Fitting a nanobody to a bacterial transcriptional repressor

A surface that mixes nonpolar side chains with charges and exposed backbone poses a chemical problem: a binder must cover the greasy parts without stranding polar groups away from water. The site here, on a transcriptional repressor from Candidatus Aminicenantes bacterium, spreads such a mixture across helices and their adjoining loops.

Target sequence: MKRKELVLQKIRETGFRLTPQRLAIVEYLIGNREHPSVEKIYSDLKPKYPMLSLSTVYNTVKVLKAIGEIQELTISEDRVYLEPNLQPHYHFLCLECGRIYDIWPEGEMLPTRINGHEVRQVQVYYYGVCANCQKKSKAAS

Starting nanobody: QVQLQESGGGLVQAGGSLRLSCAASGSTSFIPIMGWYRQAPGKQREFVAISIGGLTQYAGSVKGRFTISRDNAKNTVYLQMNSLEPEDTAVYYCNVWHRGERYWGQGTQVTVSA

Modelled complex:
Amino acid sequence: MKRKELVLQKIRETGFRLTPQRLAIVEYLIGNREHPSVEKIYSDLKPKYPMLSLSTVYNTVKVLKAIGEIQELTISEDRVYLEPNLQPHYHFLCLECGRIYDIWPEGEMLPTRINGHEVRQVQVYYYGVCANCQKKSKAAS
Amino acid sequence: QVQLQESGGGLVQAGGSLRLSCAASGSTSFIPIMGWYRQAPGKQREFVAISIGGLTQYAGSVKGRFTISRDNAKNTVYLQMNSLEPEDTAVYYCNVWHRGERYWGQGTQVTVSA
């Protein structure tokens, strides 16, 4: 069974109704590798779903978070980005272009305990200038 | 590990009201999804109502008569049941989703007499 189908079944178990708009949000987000914000999902889906509201997107994201199918990235102070891939990894934000890249730690093990504290989540954010922006800057000079 | 404790069930005459409560313990963090299901004798468990933050949804059979509400400081969800009918007789179960896991209460009996 594909992950999207399992996620949809899990949502139905909550009692949350899967309207066509809510289904479109789930299908947009699950498997997405571009780390969309709620605002990005809304703007991309609005042309096809003219009655879509921001609150519909927020509420669908809340359900996906609560059932453990996505997490939020607070890599930027002014908006929240969404990560549907729950395999442990890190993120890089390019300060020039604003793209968020997945960073996969080679051979690193995420700790389950630190100084007697139980670790339930690890987030590492890198900030800098991505390789693509560095190439563009060098070509312009 | 979340533990759920329902209360407020009992016997009531048709047309009466009851208020169910379900307190979640074992976590002090916010619980985004809290709701109610019920099971009548010889029937499958059915959805009654859900609260997702400020969003509420109801089964058609209870819409307009039942109201779900919550106290986030106490991690407690309520079900106000008005205009009760004999068909509402069931065991009512609290249900929550917390950090990707689903939890059930042990249930509270509601009996509506004609």

Residues are numbered sequentially along each chain, not by an antibody scheme. Every structure and ranking here comes from computer prediction, not from an experiment.

The first variant, Ile33Phe/Leu55Lys, ranks far worse than the start. Originally, Ile33 in the binder's CDR1 loop rests against target Val63 and Ala66, and Leu55 in CDR2 covers target Phe16 and Asn59. The variant has no reliable placement on the target. A ring may crowd the first patch, or a charge may suit the second poorly, but the two effects cannot be separated.

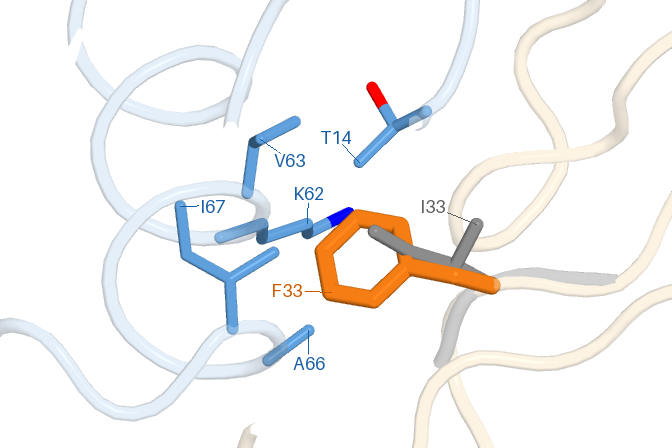
Ile33Phe laid onto the earlier design's pose, with the old side chain gray, the new one orange and target Thr14, Lys62, Val63, Ala66 and Ile67 blue. Dashes in these pictures mark polar contacts in a single prediction; the text goes by what most predictions agree on, which may be fewer bonds.

Ile52Val/Arg102Gln comes out about level with the start and is not kept. In CDR2, the shorter valine still meets target Lys62 and Val63 but no longer reaches Phe16. In CDR3, glutamine only grazes target Glu13, whose backbone the arginine hydrogen-bonds. These losses appear tolerable together, although one mutation could be offsetting the other.

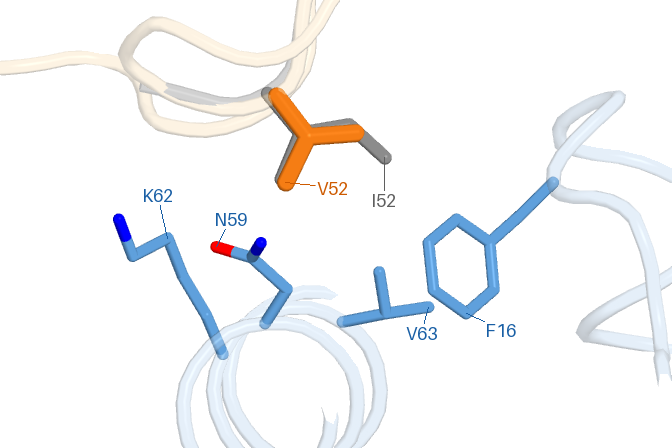
Ile52Val beside target Phe16, Asn59, Lys62 and Val63.

Gly100Arg falls far behind in the prediction. This CDR3 glycine forms a backbone-to-backbone hydrogen bond with target Ala66, and with arginine no dependable complex emerges. Such a close approach of two main chains may leave little room for a large side chain.

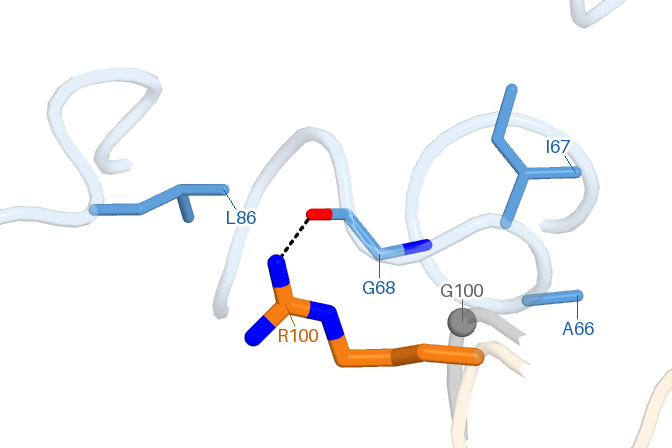
Gly100Arg near target Ala66, Ile67, Gly68 and Leu86.

Ile52Phe ranks far worse than the start. Isoleucine fits among target Phe16, Lys62 and Val63, whereas phenylalanine leaves the binder's position uncertain. Both are hydrophobic, so the likely difficulty is the size and shape of the ring.

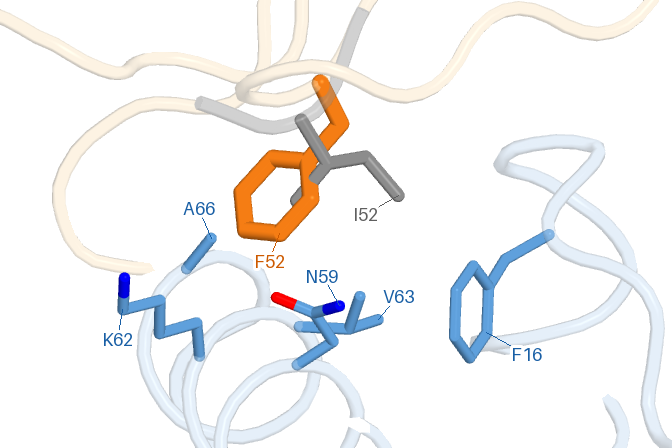
Ile52Phe among target Phe16, Asn59, Lys62, Val63 and Ala66.

With Trp97Glu, the design comes out far behind. The CDR3 tryptophan spans target Lys10, Thr14 and Ile67, and the variant cannot be placed with confidence. Glutamate could in principle pair with the lysine, but it probably cannot replace a broad ring lying across two helical segments.

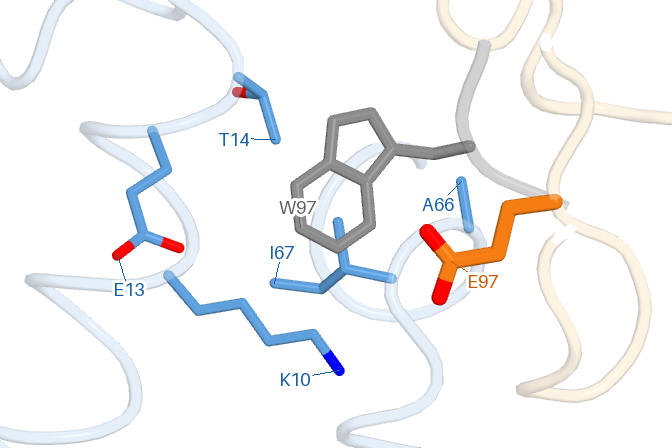
Trp97Glu with target Lys10, Glu13, Thr14, Ala66 and Ile67.

Pro32Asp ranks better than the start and becomes the best design so far. Either residue at this CDR1 position lies against target Ala66. Elsewhere, a close approach between two positive charges, binder Arg99 and target Arg120, disappears. Relief of that repulsion may explain the gain, perhaps because replacing a rigid proline with an acid alters the loops' shape or charge balance.

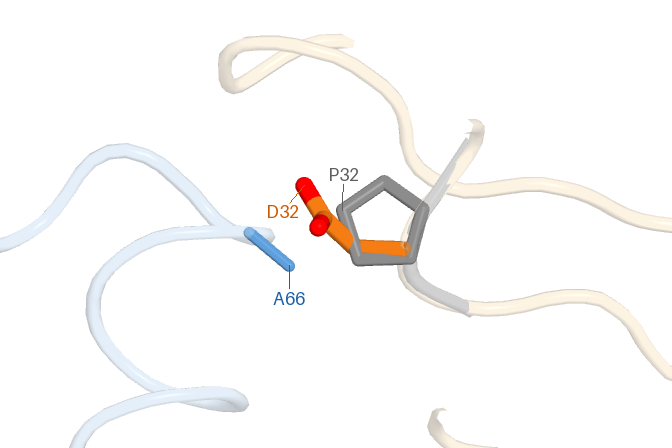
Pro32Asp next to target Ala66.

Leu55Ala, made on the Asp32 design, ranks worse and is dropped. Leucine contacts target Phe16 and Asn59, while alanine just brushes Asn59. Binder Trp97 gains contact with target Ala66, but this apparently does not make up for the lost packing in this background.

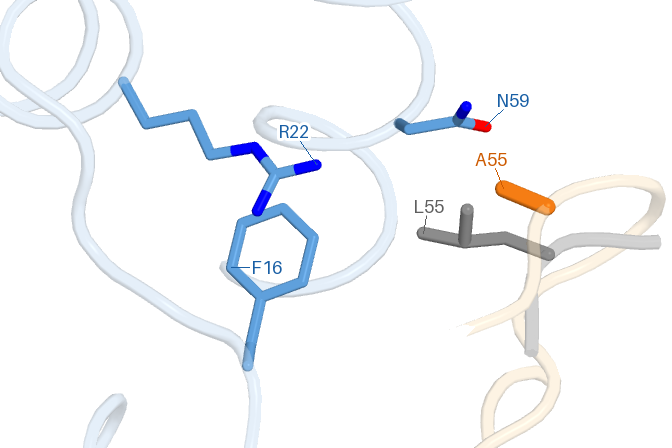
Leu55Ala near target Phe16, Arg22 and Asn59.

Gly100Phe comes out far behind the best design so far. The ring settles against target Ile67 and Gly68, but the backbone hydrogen bond to target Ala66 is lost, as is one from the backbone of binder Tyr58 to target Arg17. Together with the arginine result, this suggests that glycine's small size or flexibility matters more than extra contact.

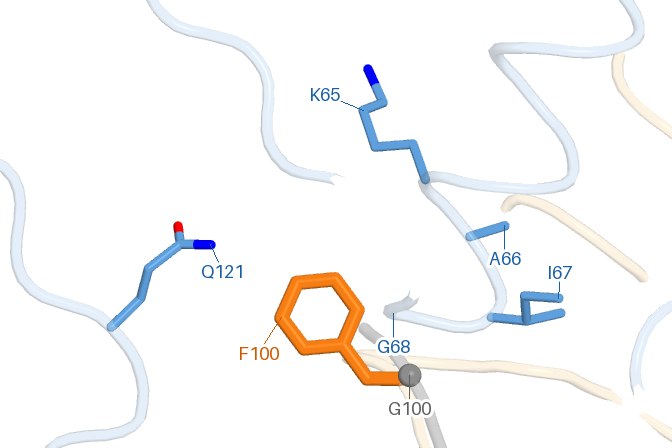
Gly100Phe beside target Lys65, Ala66, Ile67, Gly68 and Gln121.

Arg102Tyr ranks far worse. In the Asp32 design, the arginine holds target Glu13 by both a backbone hydrogen bond and a salt bridge, and tyrosine yields no trustworthy arrangement. Since neutral glutamine is tolerated in the earlier pair, the stiff, bulky ring may be more to blame than the missing charge.

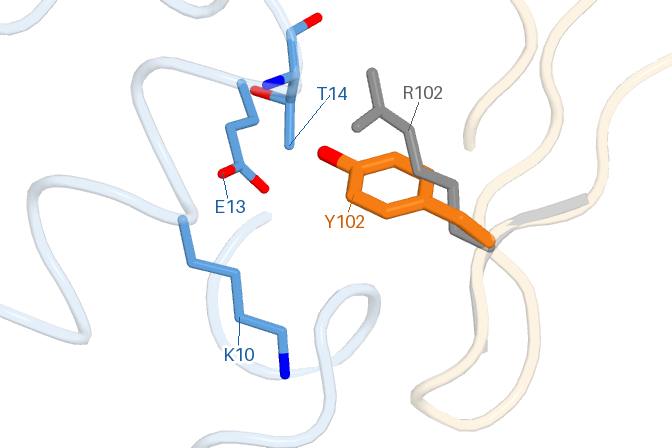
Arg102Tyr laid onto the earlier design's pose, with target Lys10, Glu13 and Thr14.

Ile52Val/Gly54Thr comes out ahead in the prediction, and both CDR2 mutations are carried forward with Asp32. Position 52 keeps its contact with target Val63 and trades Phe16 for Lys62. Neither glycine nor threonine at 54 touches the target consistently, and binder Arg102 loses its salt bridge to target Glu13. These contacts do not explain the gain, and neither mutation can be credited alone.

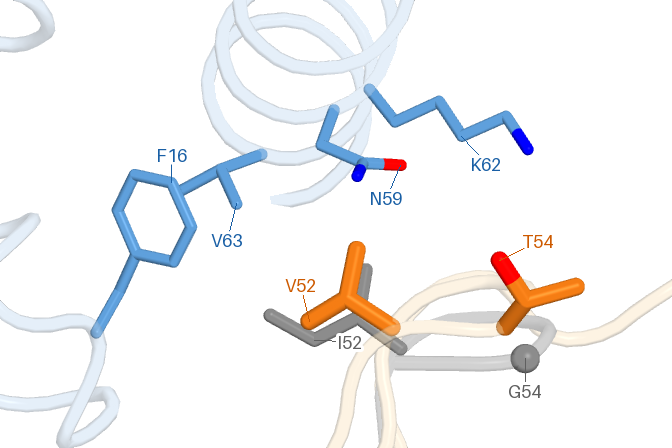
Ile52Val/Gly54Thr with target Phe16, Asn59, Lys62 and Val63.

Gln57Tyr/Tyr58His falls far behind the new best design so far. In CDR2, Gln57 lies along target Phe16 and Arg17 and hydrogen-bonds to Arg22 and to the backbone of Gly15 and Arg17, while binder Tyr58 only skims that same Arg17. The variant has no convincing placement. Disruption of the glutamine's network is the likelier cause, though the histidine may contribute.

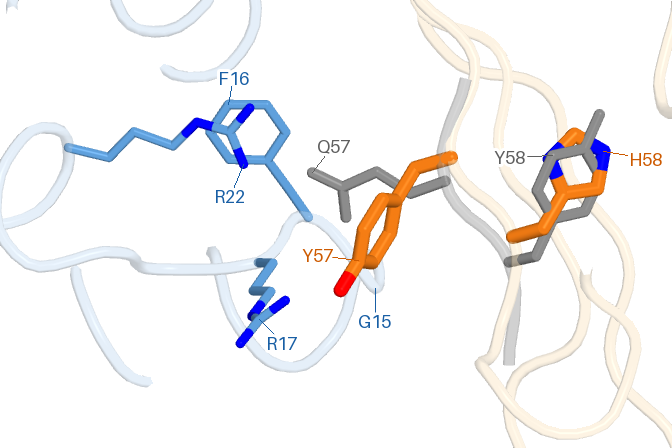
Gln57Tyr/Tyr58His beside target Gly15, Phe16, Arg17 and Arg22.

Ile33Leu ranks better and is kept. Both isomers contact target Thr14, Val63 and Ala66, so the visible differences lie elsewhere. Binder Thr54 now hydrogen-bonds to target Asn59, and the backbone of binder Arg99 bonds to that of target Ala66, although binder Trp97 loses touch with target Lys10. Moving the side chain's branch point outward may let the neighboring loops seat more favorably.

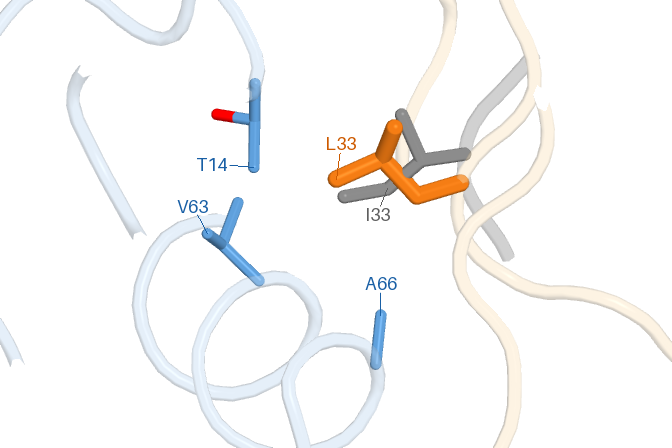
Ile33Leu against target Thr14, Val63 and Ala66.

Arg99Asn leaves the ranking about the same, so the Leu33 design stands. Asparagine preserves the CDR3 backbone hydrogen bond to target Ala66. Because that bond uses only main-chain atoms, it plausibly depends little on which of these side chains is attached.

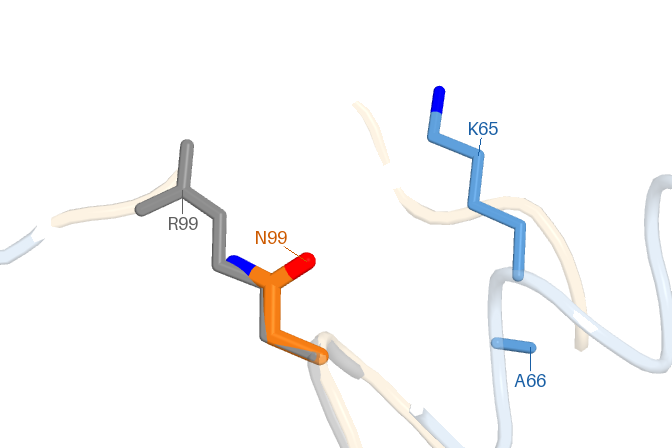
Arg99Asn near target Lys65 and Ala66.

Leu55Ala, now made on the Leu33 design, comes out roughly even and is not adopted. Alanine keeps contact with target Asn59 and gives up Phe16, which binder Val52 now reaches. Binder Trp97 regains target Lys10, while a salt bridge from binder Asp32 to target Lys65 is lost, along with hydrogen bonds from binder Gln57 and Tyr58 to target Gly15 and Arg17, respectively. Valine's cover of the exposed ring may be why the same mutation costs less than before.

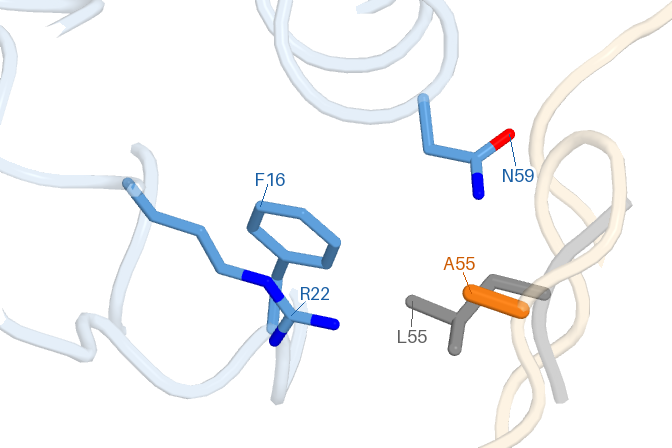
Leu55Ala with target Phe16, Arg22 and Asn59.

Thr56Glu/Gln57Glu ranks about the same as the best design so far and is not kept. Position 56 makes no lasting target contact with either residue. Glu57 forms salt bridges with target Arg17 and Arg22 and retains the bond to the Arg17 backbone, but lacks glutamine's packing and its bond to target Gly15. Binder Trp97 again meets target Lys10. The new charge pairs seem roughly to balance what is lost.

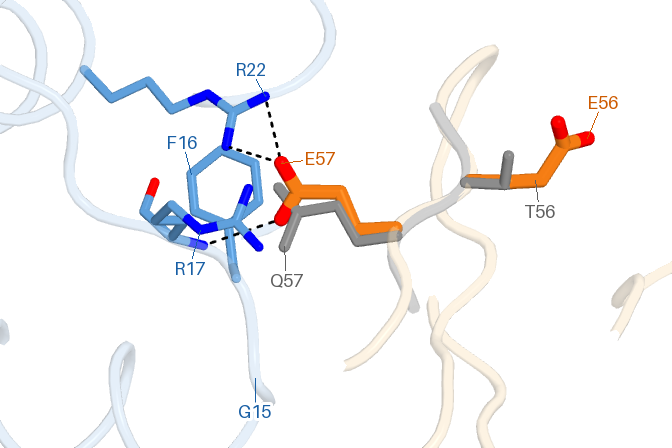
Thr56Glu/Gln57Glu beside target Gly15, Phe16, Arg17 and Arg22.

The best design overall is Pro32Asp/Ile33Leu/Ile52Val/Gly54Thr. It ranks far better than the start, and its interface is predicted with confidence.

Final nanobody: QVQLQESGGGLVQAGGSLRLSCAASGSTSFIDLMGWYRQAPGKQREFVAISVGTLTQYAGSVKGRFTISRDNAKNTVYLQMNSLEPEDTAVYYCNVWHRGERYWGQGTQVTVSA

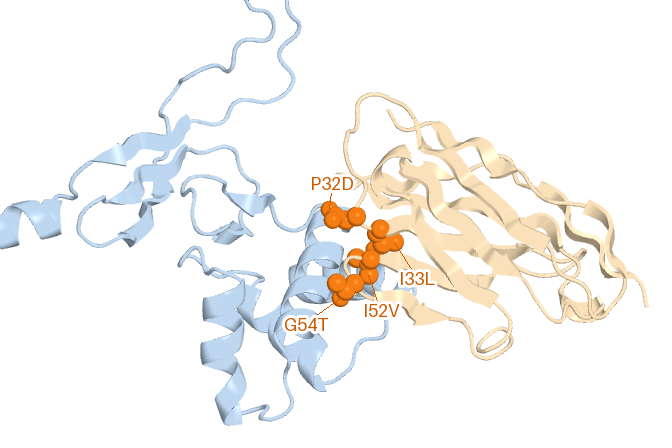
The whole final complex, with the target pale blue, the binder pale orange and the side chains that differ from the start as orange spheres.

Against this target, the predictions favor moderately sized aliphatic side chains over the patch formed by target Phe16, Val63 and Ala66. The binder supplies leucine at 33, valine at 52 and leucine at 55, where alanine is tolerated in only one of two backgrounds. Tryptophan at 97 extends the cover to target Ile67, while binder Phe47 and Ile50 rest on target Gly15 and Phe16.

Around that core, the favored binder offers polar partners: aspartate at 32 for target Lys65, threonine at 54 for target Asn59, and Tyr37 and Arg102 for the backbone of target Glu13. Position 57 suits glutamine, or glutamate in the pair tested, to engage the target loop around Arg17. Glycine at 100 lets the CDR3 backbone meet target Ala66, while 99 accepts either arginine or asparagine.

The predictions disfavor large side chains at 100, phenylalanine at 52, tyrosine at 102 and glutamate at 97. Aromatic rings at 33 and 57 are also suspect, although each is tested only alongside another mutation.